# Binding the acidic helix of a CGNR zinc finger protein: a nanobody worked through residue by residue

The residue that gives this site its character is a glutamate on a target helix, with an aspartate right beside it and a second glutamate close by. That is a lot of negative charge in a small area, and a binder has to answer it while also covering the greasy strand and the polar loop on either side. The target is the zinc finger CGNR domain-containing protein from Paenibacillaceae, and the binder is a nanobody. Nothing here was tested at the bench: the structures and every effect on binding are a model's predictions.

Target sequence: MDKSPSRNVLGGALWINLANTVRMREHRVTDMLEEPGYLDEWLHDNELHGLNNTAGAASAARRQDLLPELLRLRGVCRLVLEDLDHGGALSDEAFAAMEAEASRLDVALRAERDAQGLPHLITYGQTAVQGVLYPIVRSLFETLASVSSDRIRICEHDDCILHFVDTSKSGKRRWCSMDTCGNRHKAAEFYAKKKQRGH

Starting nanobody: QVQLVETGGGLVQPGGSLRLSCTASGFTGRFFLMTWYRQAPGKQRELVAVIVGSNGKTNYTDSVRGRFTISRDNTKNMVYLQMNSLKPEDTAVYYCNVDATSSWGQGTQVTVSS

Predicted complex (target, then binder):
């Protein structure tokens, strides 16, 4: 059947998708990165899995090396979201944290050919860990450079704590997903009106 | 490991008020999510309130909406729960949590009885 986009990718930027790994689940605030198997699911959904895409043993090694780095970077991402939520502007503390993350990156350039044989210059992390961190850190800087802070929002559904970037033409997106939180709001409005009219 | 200390509980009459405080230590960052849970005797721990980010988005379980207010001190790692119009059903041990940590404090007992 048709499926809604994974909740792992609703943020509209990798750094927000990382921040969203703490979420409401079954009436509890849950750190999804601590759930068994979730890291691999998150990497897959965000198209970050391809650098060392081998069976289970590689996944276990990836978790031991990568998870502490992702948790640290998530802390920076959430610090940025707090600044934007508070005053719409990046604090000196948040910028210093972003700069520290950028200074830890160890990346290089590589020429590759696509399926048509055309050359592409790509940036790659010199380790598997760096290959995951670099695109996330890049997305953080790119979003802040190109998107007005009033378009980085928290979902308006009462039971949701996800953030997202509103890239719509209208600039009036209210929910992390119409297919989930948006439809629940519309259903609640429909039943509220029906209840009033039904007596 | 994050260490959580809840304070402010006590014995009050129905209709009374209490203000709970939570101090978090053993963590060097700022917390993004702060929550209050409660556990009545013989029941599972239930979410009471959550506050997200410095702009103060909050949500409450239905039984406390309009009576309880969660807030945080943006300059400290502290979270508060103002409880007004207390009812006997609010009797429970109250726990705070930050960023969905698996660590819990001892909680603070709130007892509402005449």
């Amino acid at each position: 059947m048709d499926k809604s986009p994974s909740r792992n990718v609703l943020g509209g930027a990798l750094w927000i998708n990382l921040a969203n790994t703490v979420r409401m689940r079954e009436h509890r605030v849950t750190d999804m990165l601590e759930e068994p198997g979730y890291l691999d699911e998150w990497l897959h959904d965000n198209e970050l899995h391809g650098l060392n895409n081998t069976a289970g043993a590689a996944s276990a090694a990836r978790r031991q090396d990568l998870l502490p780095e992702l948790l640290r970077l998530r802390g920076v991402c959430r610090l940025v979201l707090e600044d934007l939520d508070h005053g719409g502007a990046l604090s000196d503390e948040a910028f210093a944290a972003m700069e520290a993350e950028a200074s830890r990156l160890d990346v290089a350039l590589r020429a590759e050919r696509d399926a048509q044989g055309l050359p592409h210059l790509i940036t790659y992390g010199q380790t598997a860990v760096q290959g995951v961190l670099y695109p996330i850190v890049r997305s953080l800087f790119e979003t802040l450079a190109s998107v007005s802070s009033d378009r980085i929002r928290i979902c308006e559904h009462d039971d949701c704590i996800l953030h997202f970037v509103d890239t719509s033409k209208s600039g009036k997106r209210r929910w992390c997903s119409m297919d989930t939180c948006g439809n629940r709001h519309k259903a609640a409005e429909f039943y509220a009106k029906k209840k009033q009219r039904g007596h | 490991q994050v260490q959580l200390v809840e304070t402010g509980g006590g014995l009050v009459q129905p209709g009374g008020s209490l203000r709970l405080s939570c101090t978090a230590s053993g963590f060097t960052g700022r917390f993004f999510l702060m929550t209050w849970y409660r556990q009545a005797p013989g029941k599972q721990r239930e979410l009471v309130a959550v506050i997200v980010g410095s702009n103060g988005k909050t949500n409450y379980t239905d039984s406390v909406r309009g009576r309880f207010t969660i807030s945080r001190d943006n300059t400290k790692n502290m979270v508060y729960l103002q409880m007004n119009s207390l009812k006997p059903e609010d009797t429970a041990v109250y726990y705070c949590n930050v960023d969905a940590t698996s660590s819990w404090g001892q909680g603070t007992q709130v007892t509402v009885s005449s």

Numbers run sequentially along each chain as shown. The acidic group is the target's E82, D83 and E93. In the starting model, the binder's R30 in CDR1 formed salt bridges with all three. Nearby, F32, L33 and T35 lay against target residues including V22, V29 and R78. CDR2 reached the loop from C155 to D159, mostly through K57 and N59, while in CDR3 D99 paired with R78 and A100 sat on V29. Each round below tried one edit on the best design so far, the baseline.

## The anchors in CDR1, CDR2 and CDR3

The first round made the edit R30K, and the result was a large predicted loss, so R30 stayed. In the baseline, R30 formed salt bridges with the target's E82, D83 and E93. With K30 the model could not settle on a trustworthy placement of the nanobody, so there are no new contacts to read. Lysine keeps the positive charge, so charge alone does not seem to be enough. A likely reason is that arginine's broader charged group is better suited to serving several acids at once.

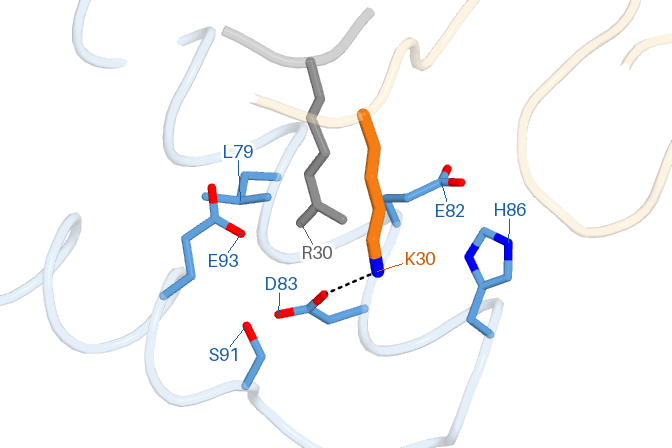
R30K in CDR1, with the old side chain in gray, the new one in orange and the target's L79, E82, D83, H86, S91 and E93 in blue. Here and below, any dashes link polar atoms that lie close in one sampled model; some don't hold up in repeat predictions, and the text doesn't count them.

Next came G53P, in CDR2. By the model this variant was much less likely to bind, and the baseline kept its glycine. G53 had no lasting contact with the target, so no lost interaction accounts for the drop, and the variant again had no reliable pose. Proline is far more rigid than glycine, so the edit may have disturbed the shape of the loop that carries the neighboring contacts.

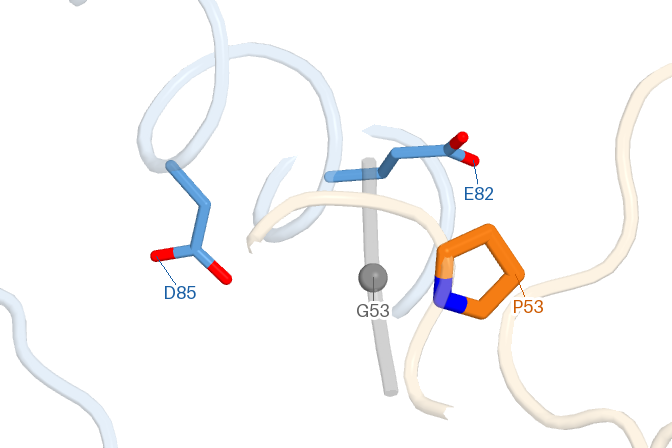
G53P in CDR2, shown with the target's E82 and D85.

The third round tested K57N, also in CDR2, and it too brought a large predicted loss; K57 was retained. This lysine lay against the target's I154, and its side chain hydrogen-bonded to the backbone of C155, H157 and C160, which made it one of the busiest residues in the interface. The model gave no dependable position for N57. Asparagine is polar as well, but shorter and uncharged, so it probably could not reach the same set of partners.

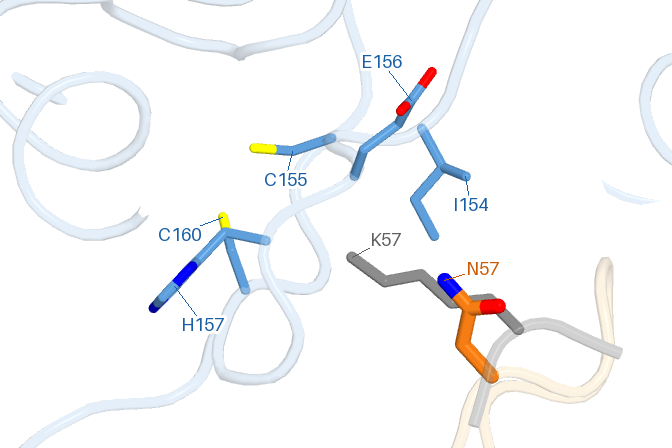
K57N in CDR2, shown with the target's I154, C155, E156, H157 and C160.

In CDR3, the edit D99S made binding much less likely, by the model, and was dropped. D99 had packed against the target's R78 and formed a salt bridge with it. The serine variant could not be placed with confidence, but serine has no charge to offer an arginine, and the loss of that pairing is the simplest explanation.

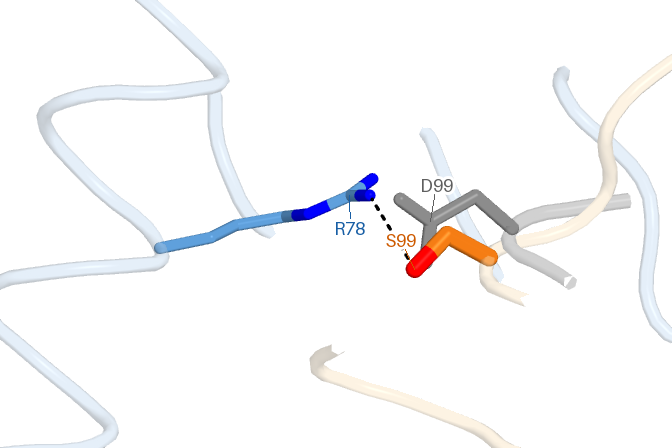
D99S in CDR3, shown with the target's R78.

## Aromatic and small residues beside the anchors

F31Y, next door to R30, was a predicted loss of more moderate size, and F31 remained in the baseline. The phenylalanine had only grazed the target's E82, and the tyrosine variant had no firm pose. The two side chains differ by a single hydroxyl group, and the contacts do not explain why adding it should matter.

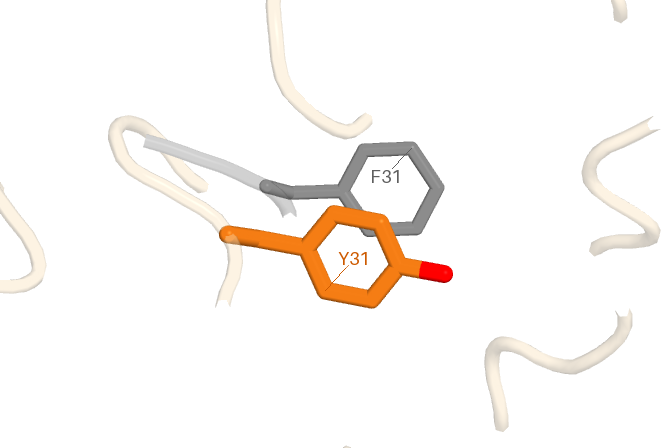
F31Y in CDR1, where no target residue is close enough to be drawn.

Round six swapped a small CDR3 residue for a slightly larger one, A100T. The predicted loss was large, and the alanine stayed. A100 had rested on the target's V29, a nonpolar strand residue. No confident arrangement emerged for T100. Threonine is bulkier and more polar than alanine, and either property could be unwelcome against a valine.

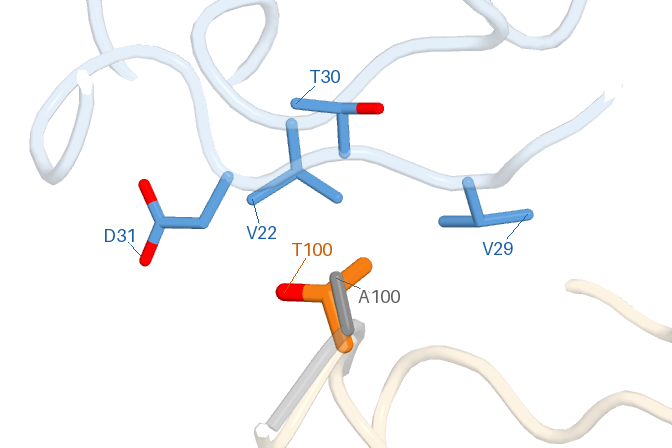
A100T in CDR3, shown with the target's V22, V29, T30 and D31.

The edit R30D returned to the acidic group and reversed the binder's charge there. The model judged it much less likely to bind, and R30 was kept. Where R30 had formed salt bridges with E82, D83 and E93, D30 would bring another negative charge to three that are already there. Repulsion is the natural inference, although the variant had no reliable pose in which to see it.

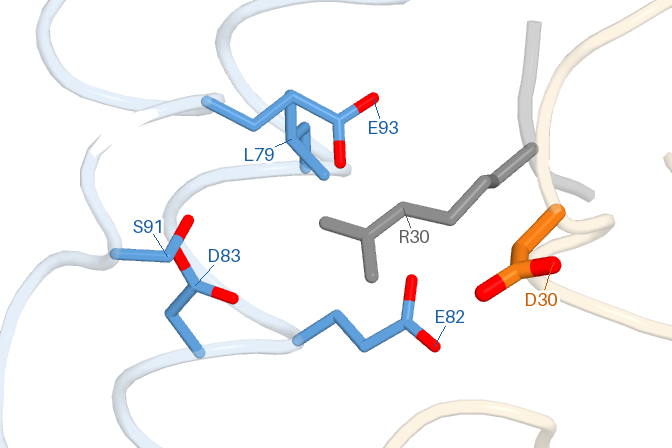
R30D in CDR1, shown with the target's L79, E82, D83, S91 and E93.

F31W tried a larger aromatic at position 31. It gave a predicted loss, about as moderate as the one for tyrosine, and was not carried forward. F31 made only its slight contact with E82, and no trustworthy pose came back for W31. Once more the contacts leave the result unexplained; all they show is that the original residue was doing little directly against the target.

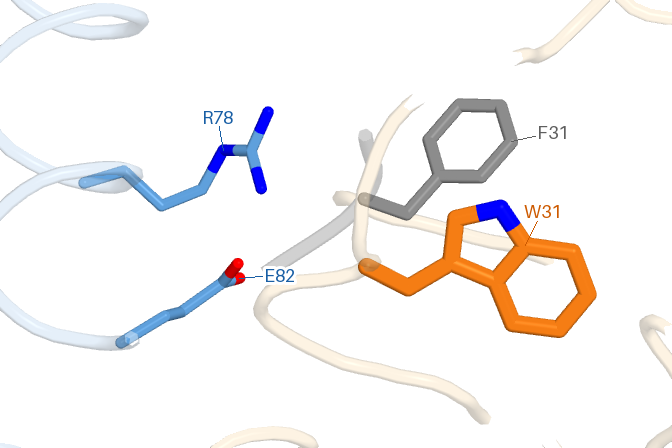
F31W in CDR1, shown with the target's R78 and E82.

With A100R, CDR3 received a long, charged side chain in place of a methyl group. That was a large predicted loss, so A100 remained. The alanine's one contact was with V29, and the model did not find a convincing home for R100. Size and charge both changed, but as with threonine, the result fits a spot with little room beside a nonpolar residue.

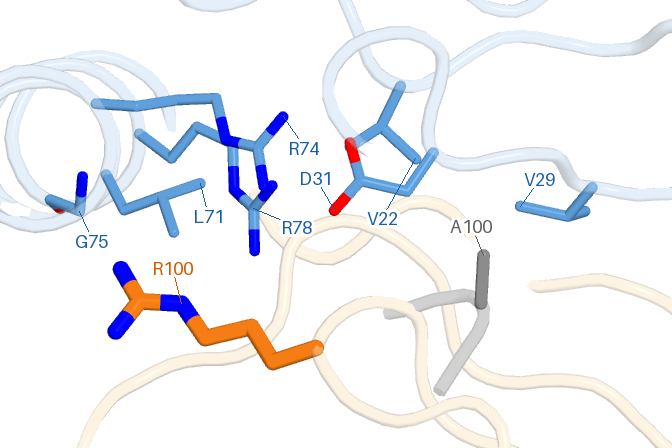
A100R in CDR3, with the variant laid onto the earlier design's pose and the target's V22, V29, D31, L71, R74, G75 and R78 shown.

## The tip of CDR2 and the end of CDR3

N55W replaced a polar residue at the tip of CDR2 with the largest aromatic. This was a large predicted gain, and W55 became part of the new baseline. N55 had only brushed the target's D85 and H86. W55 packed on both and also reached I154, while the backbone of neighboring S54 picked up a hydrogen bond to E82. The likely benefit is plain surface area: a broad, flat side chain covers ground that asparagine left mostly open.

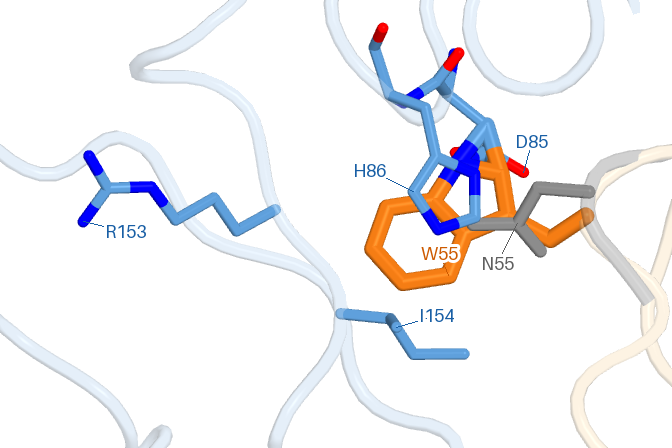
N55W in CDR2, shown with the target's D85, H86, R153 and I154.

On that baseline, D99Y was a large predicted loss and was rejected. In the current model D99 touched R78 only lightly. Y99 actually made more contacts, packing on V22 and R78 and using its side chain to hydrogen-bond to the backbone of A19. Elsewhere, though, L33 lost its packing on V22, and S54 lost its backbone hydrogen bond to E82. Tyrosine cannot supply the negative charge that suits R78, and the new contacts apparently did not make up for the disruption.

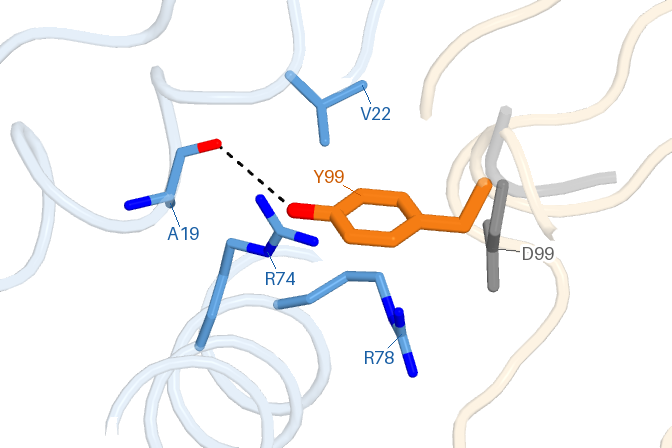
D99Y in CDR3, shown with the target's A19, V22, R74 and R78.

## CDR1 against the helix

G29Y put an aromatic where there had been no side chain at all. The design was more likely to bind, by the model, and Y29 joined the baseline. G29 had no lasting contact with the target, whereas Y29 packed on G75, V76, L79 and A97, a largely nonpolar patch of helix that suits an aromatic ring. S54 also gained packing on D85, K57 on D158 and A100 on D31, while R45 lost a backbone hydrogen bond to R28.

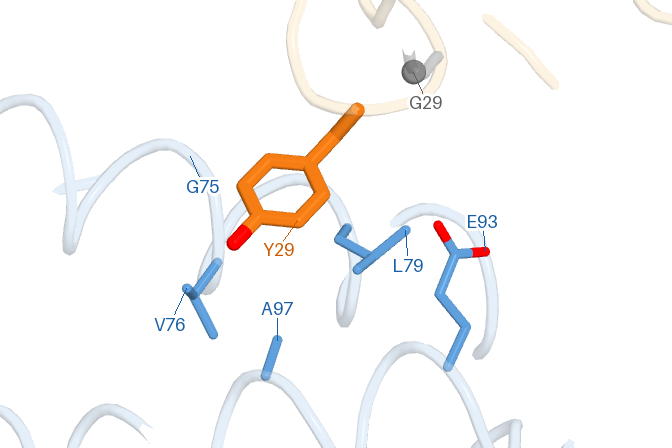
G29Y in CDR1, shown with the target's G75, V76, L79, E93 and A97.

Then Y29F removed only the hydroxyl from that new tyrosine. It was a large predicted loss, and Y29 stayed. F29 packed on the same four residues, G75, V76, L79 and A97, so the local contacts do not explain the drop. The recorded changes were in CDR2: S54 lost its backbone hydrogen bond to E82 and its packing on D85, and the W55 side chain lost a hydrogen bond to the backbone of L81. How the missing hydroxyl would lead to those changes is unclear.

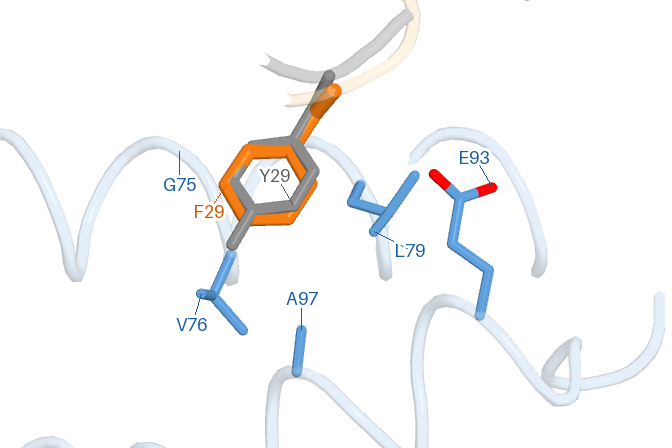
Y29F in CDR1, shown with the target's G75, V76, L79, E93 and A97.

R30N tested a neutral polar residue against the acids, and the variant was much less likely to bind, by the model. R30 was retained. Its salt bridges, at this stage with D83 and E93, disappeared, and N30 had no lasting contact of its own. W55 gained packing on H86, but its hydrogen bond to the backbone of L81 was lost, as were the S54 side chain's bond to the backbone of E82 and its packing on D85. The absence of positive charge is the likeliest cause.

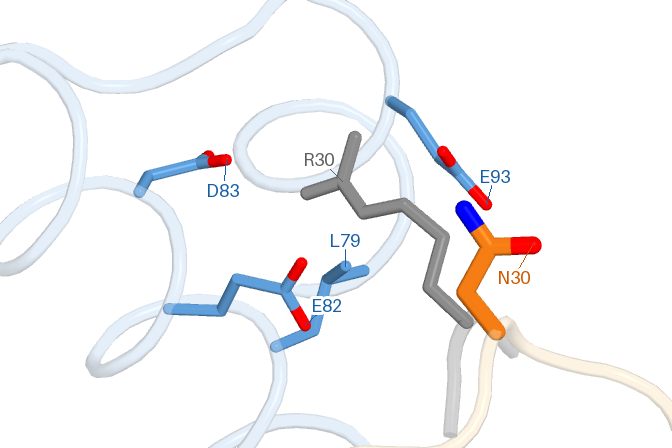
R30N in CDR1, shown with the target's L79, E82, D83 and E93.

## Positions 55 and 33

W55R exchanged the aromatic at the CDR2 tip for a charged side chain. The prediction was essentially unchanged, so the baseline kept W55. The tryptophan had packed on L81, L84, D85, I152, R153, I154 and H163, with side-chain hydrogen bonds to H163 and the backbone of L81. R55 made fewer contacts, centered on D85, but they included a salt bridge and a hydrogen bond to that residue's backbone. It seems that charge pairing with D85 roughly offset the lost surface coverage.

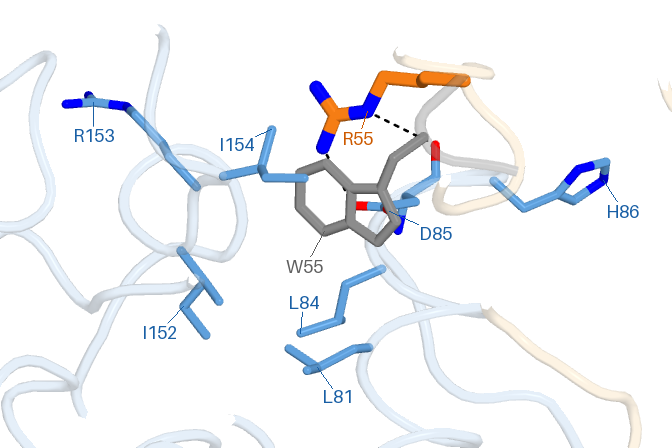
W55R in CDR2, shown with the target's L81, L84, D85, H86, I152, R153 and I154.

L33I, in CDR1, kept the same size and greasiness and changed only the shape of the side chain. It brought a predicted gain, and I33 entered the baseline. L33 had packed on I161; I33 packed on V22 and V29 instead. R30 regained its salt bridge with E82, and W55 packed on H86. S54 now packed on E82 but lost its contact with D85 and some of its hydrogen bonding to E82. The branched side chain may simply fit better beside the two valines, though the other shifts could have contributed.

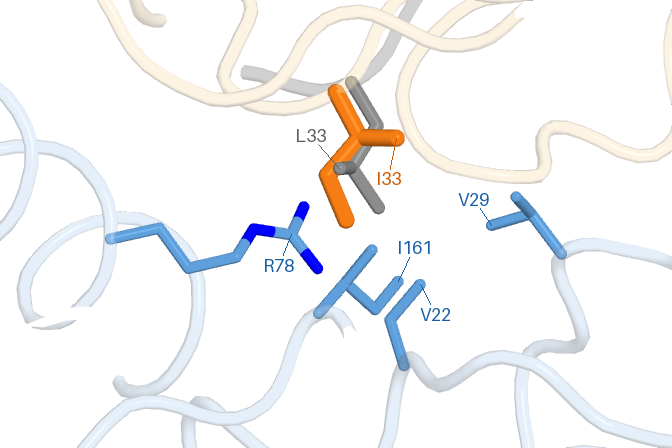
L33I in CDR1, shown with the target's V22, V29, R78 and I161.

## The best design and what the site wants

The best design overall carried three edits, G29Y, L33I and N55W, and was a large predicted gain over the starting nanobody.

Final nanobody: QVQLVETGGGLVQPGGSLRLSCTASGFTYRFFIMTWYRQAPGKQRELVAVIVGSWGKTNYTDSVRGRFTISRDNTKNMVYLQMNSLKPEDTAVYYCNVDATSSWGQGTQVTVSS

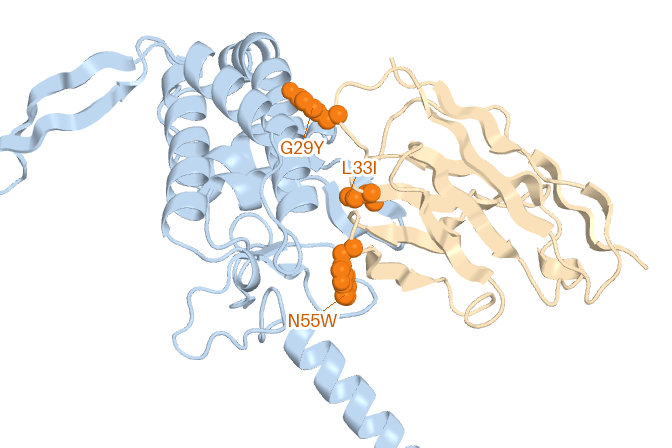
The whole final complex, with the target in pale blue, the binder in pale orange and the side chains that differ from the start as orange spheres.

The predictions favor a binder that meets the target's acidic group, E82, D83 and E93, with an arginine at position 30. Lysine, asparagine and aspartate all brought large predicted losses there, so neither positive charge alone nor polarity alone was a substitute. At position 99 they favor an aspartate facing the target's R78, since neither serine nor tyrosine could replace it.

Position 29 calls for a tyrosine over the helix patch of G75, V76, L79 and A97. Phenylalanine is best avoided, even though the reason is not visible in the contacts. Position 33 favored isoleucine over leucine near V22 and V29. The tip of CDR2, position 55, rewards a large side chain near D85 and H86: tryptophan was far ahead of asparagine, and arginine was about level with tryptophan, by the model.

K57 is worth keeping for its reach to I154 and the backbone of the C155 to C160 loop, though asparagine was the only alternative tried. Position 100 should stay small beside V29, as both threonine and arginine were predicted to hurt. Proline at 53 is a poor choice, and the larger aromatics tyrosine and tryptophan did not improve on phenylalanine at 31. Residues such as V52 and N59 also touch the target in the final model, but they were never varied, so their importance remains an open question.